Student: The target is a thioesterase family protein from Prevotellaceae: MRKLINPWIGKDGYDCFGCNPENPIGLHMEFYEDGDYIISFLRPQEHLQGWVNTVHGGILSTIIDEIAGWTVSRKLQTTGVTSRLEVNYRHPVAVTEQQLTVRARIREMKRNLAFIDATIENSRGETCVEGTAVYFTFGPDKAREMGFTRCDAVDEQLLSM

The starting design is a 72-residue minibinder: SAEEEEIAELVNEFIYAFLDAARESGRLRHIRKAERMARKFRRIVREERLTAAEVQETGERVLARFRAEAAQ

Where do they meet?

Tutor: Binder helix 1 lies against target L76, Q77, P140, R150 and L159. Helix 2 packs on target L76 and I106 and forms salt bridges with D36, K75 and D152. Every structure and binding verdict here comes from computation rather than measurement.

Student: True or false: I to V at position 31 strengthens binding.

Tutor: True, predicted binding improves greatly. In helix 2, I31 packs on target L76, while V31 reaches both L76 and M109. Binder L28 also gains M109, and R32 gains a hydrogen bond to the target's I106 backbone, though I7 loses target L159. The smaller side chain may help the helix settle on this hydrophobic patch, but that is tentative. This mutant becomes the current lead.

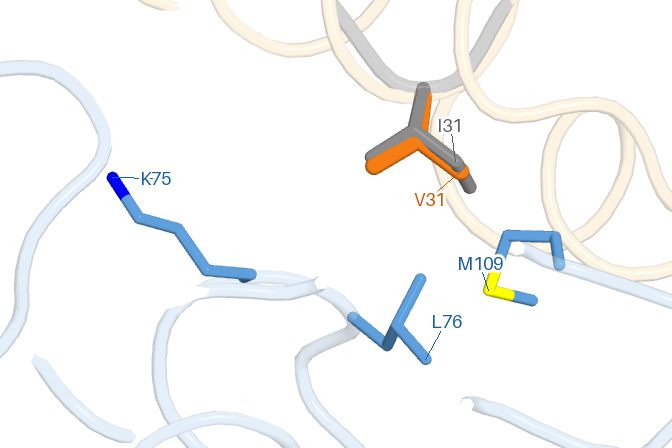
I to V at position 31 near target K75, L76 and M109, with the old side chain gray, the new one orange and target residues blue. In every panel, a dashed line is a polar contact in that particular model; only those that persist from model to model count as bonds in the text.

Student: I only have budget for mutants that improve binding. Does E to I at position 69 qualify?

Tutor: It doesn't; predicted binding goes down. Neither side chain at this helix 3 position keeps steady contact with the target, so the contacts don't explain the loss. E69 stays.

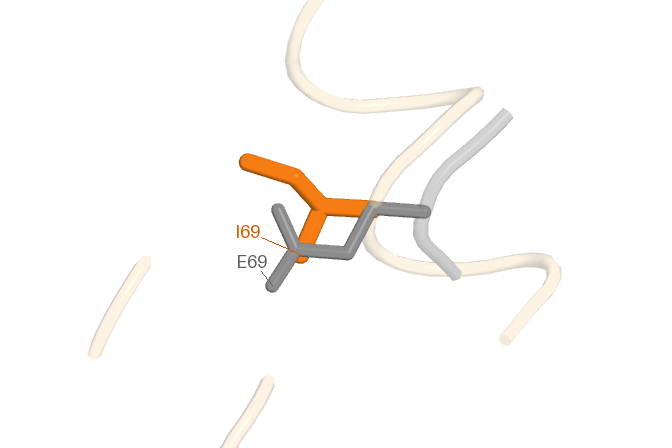
E to I at position 69, with no target residue close enough to draw.

Student: If I introduce R to N at position 27 and L to I at position 28, does binding go down?

Tutor: Yes, it is predicted to drop. Loop position 27 only grazes target M109 either way. In helix 2, L28 packs on target I106 and M109, but I28 keeps only I106. Binder R39 also comes near target R2, a like charge. Isoleucine's shape may fit less well, though the two mutations can't be judged separately. Neither is kept.

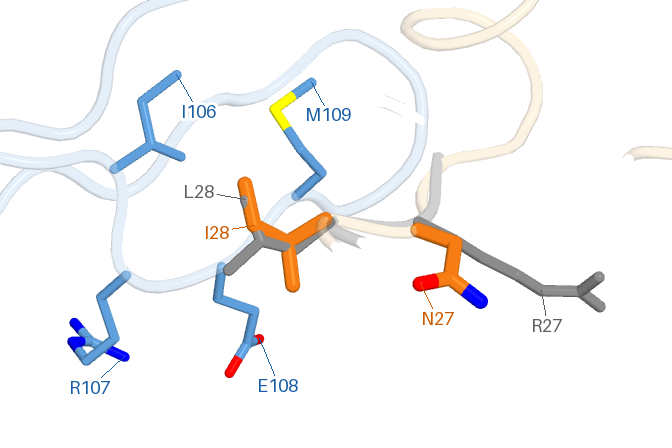
L to I at position 28 and R to N at position 27, near target I106, R107, E108 and M109.

Student: Could E to A at position 35 boost binding?

Tutor: No, it is predicted to reduce binding sharply. E35, in helix 2, packs on target K75 and forms a salt bridge with it, despite the acidic target residues E33 and D36 nearby. Alanine has neither the reach nor the charge, and the mutant can't be placed reliably on the target. That suggests the bridge is an anchor, and E35 stays.

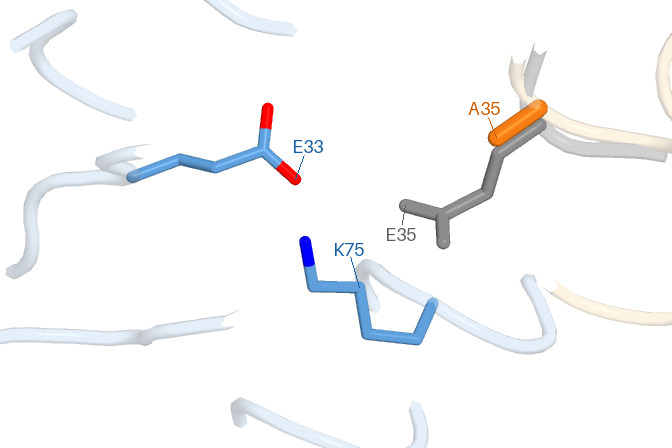
E to A at position 35, near target E33 and K75.

Student: Can you tell me whether R to N at position 32 improves or worsens binding?

Tutor: It worsens predicted binding. From helix 2, R32 packs and forms a salt bridge with target D36, and hydrogen-bonds to the I106 backbone. Short, neutral asparagine merely brushes D36, so length and positive charge both seem useful. The current lead keeps R32.

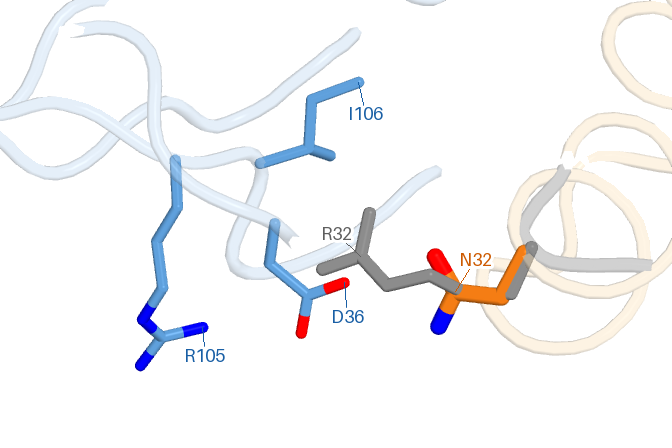
R to N at position 32, near target D36, R105 and I106.

Student: Which direction does affinity move with E to R at position 35?

Tutor: Downward, in the prediction. R35 forms a salt bridge with target E33 and a hydrogen bond to the R74 backbone. It still packs on K75, but now puts positive charge beside both R74 and K75. The pose shifts: binder L28 loses target M109, and R32 loses its D36 packing and I106 hydrogen bond. Pairing with E33 seems a poor substitute for pairing with K75, so E35 remains.

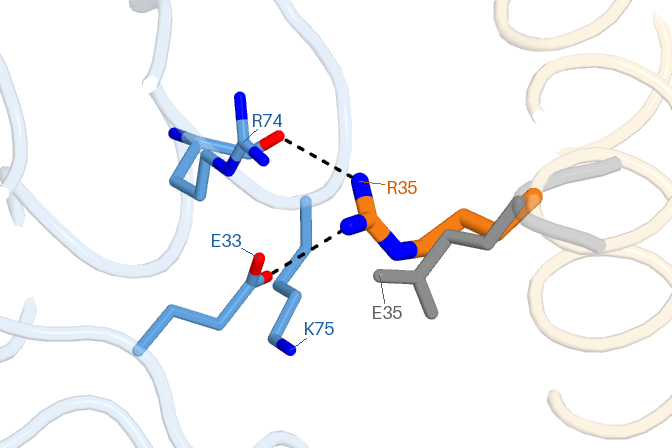
E to R at position 35, near target E33, R74 and K75.

Student: True or false: Y to F at position 16 with V to I at position 31 strengthens binding.

Tutor: False; predicted binding is essentially unchanged. In helix 1, F16 packs on target Q77 and R150 as tyrosine does, but lacks the hydroxyl and loses the hydrogen bond to the T149 backbone. I31 here reaches both target L76 and M109, so that fit isn't unique to valine, and size alone can't explain the earlier gain. The two mutations could also offset each other. Neither carries forward.

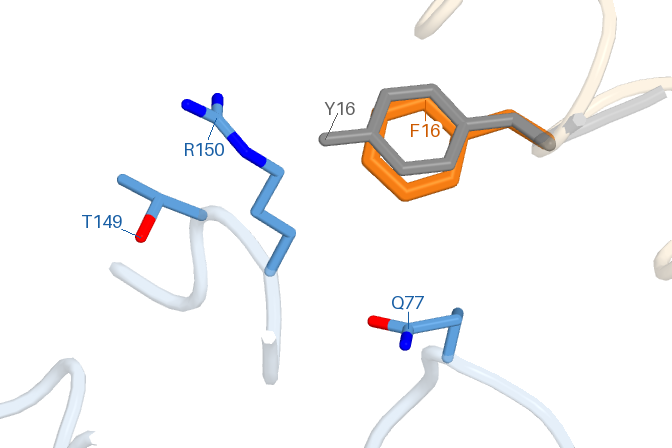
Y to F at position 16, near target Q77, T149 and R150.

Student: On my budget, does R to H at position 23 qualify as an improvement?

Tutor: It doesn't; predicted binding falls steeply. R23 extends from helix 1 and lightly touches many target residues, including L76, M109, T137 and F138. With histidine, no trustworthy binding arrangement emerges. Those faint contacts hardly explain so large a loss, though arginine's reach and charge may matter. R23 stays.

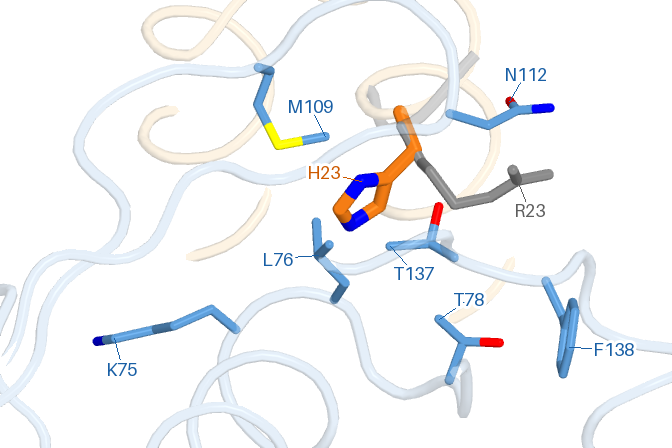
R to H at position 23, laid onto the earlier design's pose, near target K75, L76, T78, M109, N112, T137 and F138.

Student: So if I introduce E to R at position 24, does binding go down?

Tutor: No, it is predicted to go up. Neither residue at this helix 1 position holds a steady target contact, so any benefit from reversing the charge is presumably indirect. This mutant becomes the current lead.

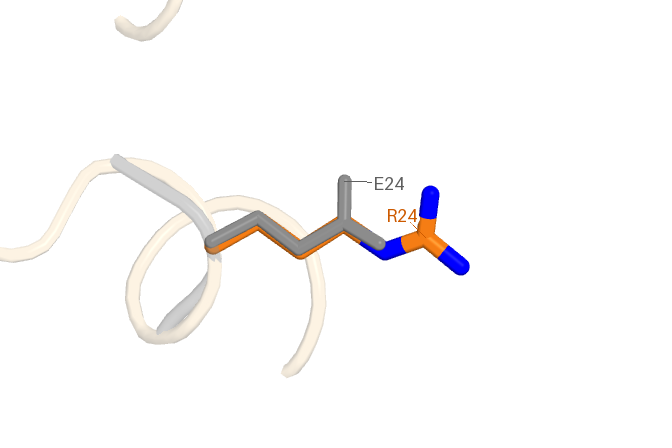
E to R at position 24, with no target residue close enough to draw.

Student: Could E to S at position 5 boost binding?

Tutor: No, binding is expected to stay level. Near the start of helix 1, E5 has no lasting target contact and S5 only skims target L159, apparently too little to matter. E5 is retained.

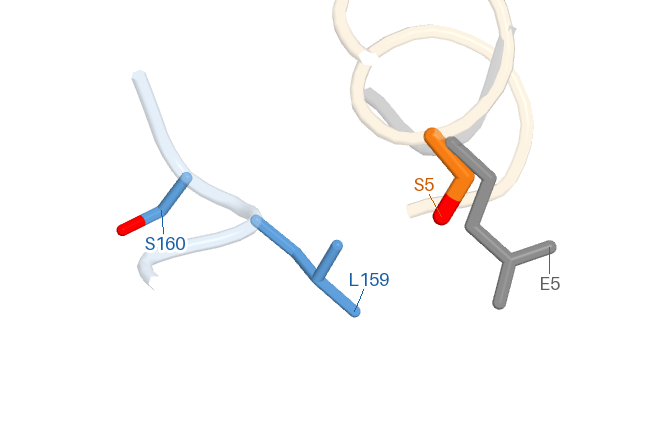
E to S at position 5, near target L159 and S160.

Student: Does R to K at position 42 improve or worsen binding?

Tutor: Neither; the prediction looks neutral. R42, in helix 2, forms salt bridges with target D152 and E156 and packs on E156 and L159. Lysine keeps just the E156 bridge, which suggests one positive partner for that acid is enough. The current lead is unchanged.

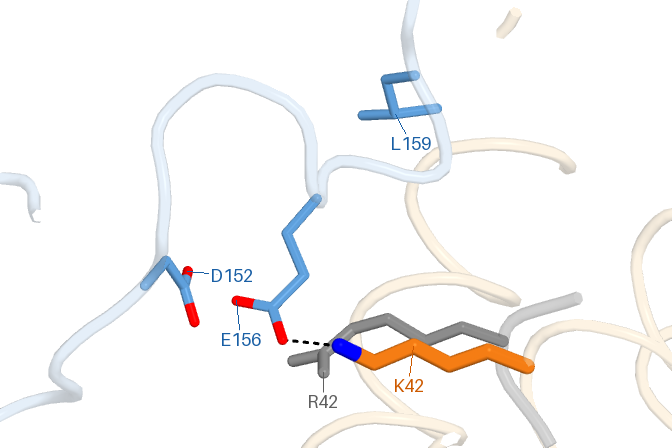
R to K at position 42, near target D152, E156 and L159.

Student: Which way does affinity move with R to T at position 23?

Tutor: Predicted affinity moves downward. In the current lead, R23 packs on target T137 and hydrogen-bonds to both T137 and the F138 backbone. Threonine makes no steady contact, and the binder takes a different pose. Together with the histidine result, this suggests the position needs a long hydrogen-bond donor. R23 is kept.

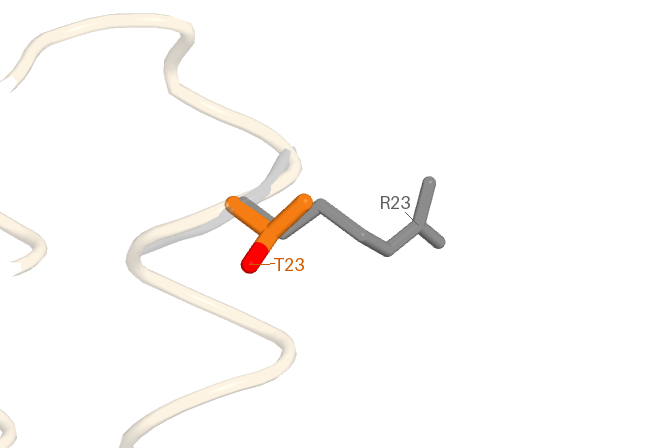
R to T at position 23, with the old binder laid onto the new pose and no target residue close enough to draw.

Student: True or false: L to N at position 28 with E to Q at position 35 strengthens binding.

Tutor: False; predicted binding gets much weaker, and no dependable pose is found. Asparagine replaces the leucine that packs on target I106 and M109 with a polar group, while glutamine removes the charge that pairs with target K75. Either or both could be responsible, and both are discarded.

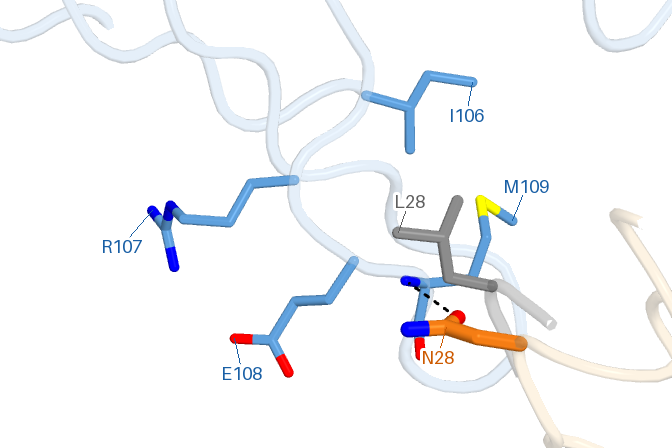
L to N at position 28, near target I106, R107, E108 and M109.

Student: With R24 now in place, does R to N at position 32 earn a share of my budget?

Tutor: It doesn't; predicted binding goes down again. Asparagine gives up the salt bridge with target D36 and the hydrogen bond to the I106 backbone. It also removes a positive charge near target R105, but that relief apparently doesn't compensate. R32 stays.

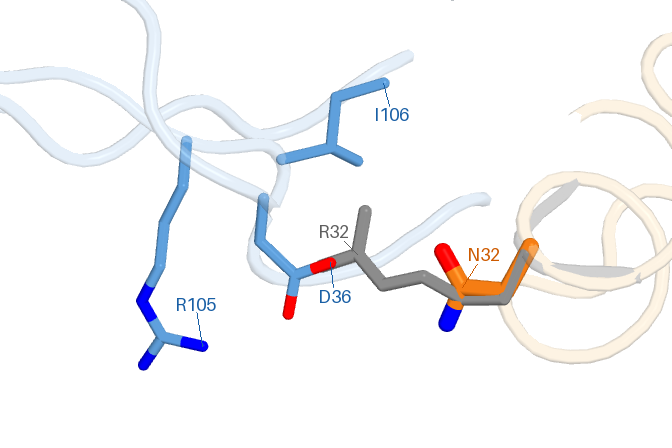
R to N at position 32, near target D36, R105 and I106.

Student: If I introduce L to N at position 19, does binding go down?

Tutor: No, predicted binding goes up. N19, in helix 1, packs on target L76 and Q77 just as leucine does. Binder V11 gains target L158, and Y16 shifts its packing from target Q77 to T149, while R32 loses its D36 packing and I106 hydrogen bond. An amide may suit the polar Q77, but no new hydrogen bond appears, so the cause is uncertain. This is now the current lead.

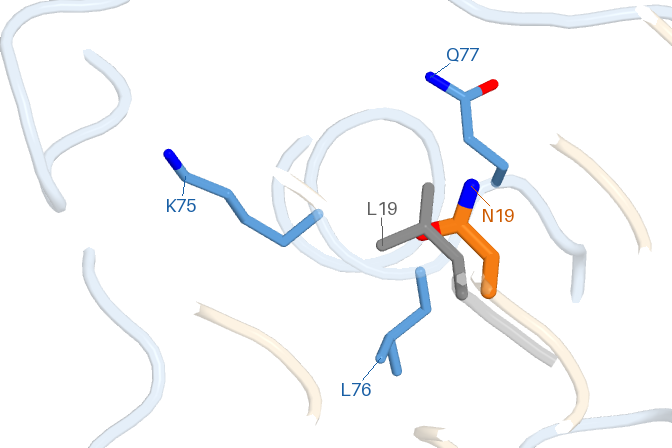
L to N at position 19, near target K75, L76 and Q77.

Student: Could Y to S at position 16 with R to E at position 39 boost binding?

Tutor: Yes, the pair is predicted to boost binding. Serine gives up tyrosine's packing on target T149 and R150 and its backbone hydrogen bond, and only grazes P140. In helix 2, R39 has no steady contact, whereas E39 forms a salt bridge with target R2, although it lies near the target's acidic E156. Binder R32 also sits near target R105 again. The new bridge is a plausible benefit, but neither mutation is tested alone. Both enter the current lead.

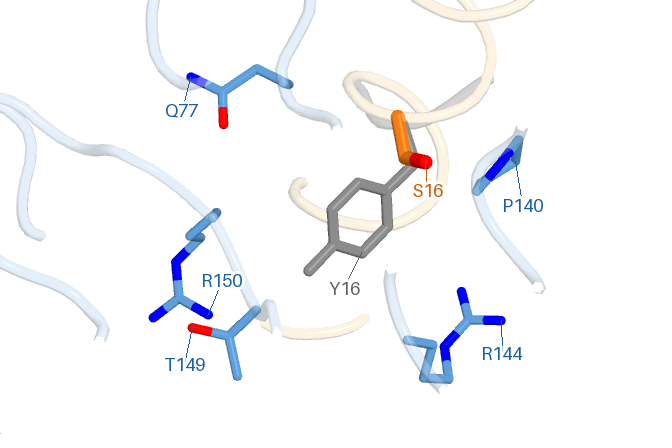
Y to S at position 16, near target Q77, P140, R144, T149 and R150.

Student: Can you tell me whether E to I at position 5 improves or worsens binding?

Tutor: Neither; it is predicted to be neutral. Both side chains only brush target L159, so this position seems too peripheral for added hydrophobicity to help. E5 remains.

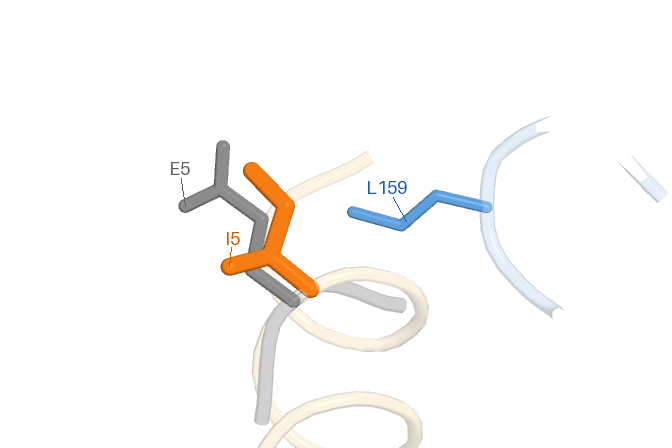
E to I at position 5, near target L159.

Student: Which design is best overall?

Tutor: The one carrying I to V at position 31, E to R at position 24, L to N at position 19, Y to S at position 16 and R to E at position 39. Its interface is modelled with confidence, and it is predicted to bind far better than the start: SAEEEEIAELVNEFISAFNDAARRSGRLRHVRKAERMAEKFRRIVREERLTAAEVQETGERVLARFRAEAAQ

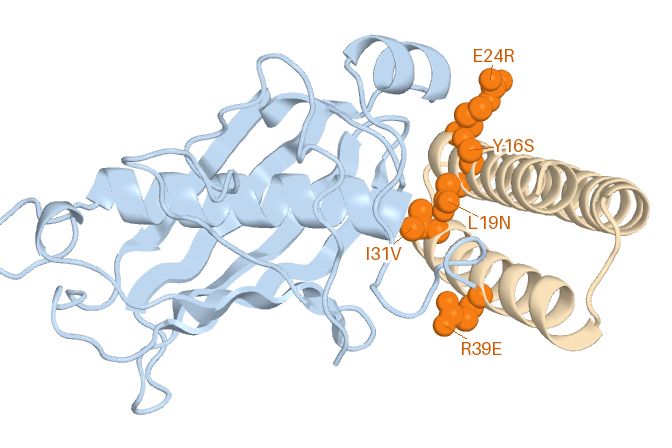
The whole final complex, with the target pale blue, the binder pale orange and the side chains that differ from the start as orange spheres.

Student: So what does this target want from a binder?

Tutor: The predictions favor a hydrophobic center, with binder L28 and V31 on target I106, M109 and L76. Around it they favor long charged side chains: R23 hydrogen-bonding to target T137 and F138, R32 pairing with D36, and E35 with K75. Either arginine or lysine at position 42 serves target E156, and binder A8 and V11 add packing on target L159 and L158.

They also favor N19 against target L76 and Q77, R24 for reasons the contacts don't reveal, and S16 together with E39, which pairs with target R2. They argue against shortening binder positions 23 or 32, removing or reversing the charge at 35, and putting isoleucine at 69. Replacing L28 looks risky too, though it is only tested alongside other mutations.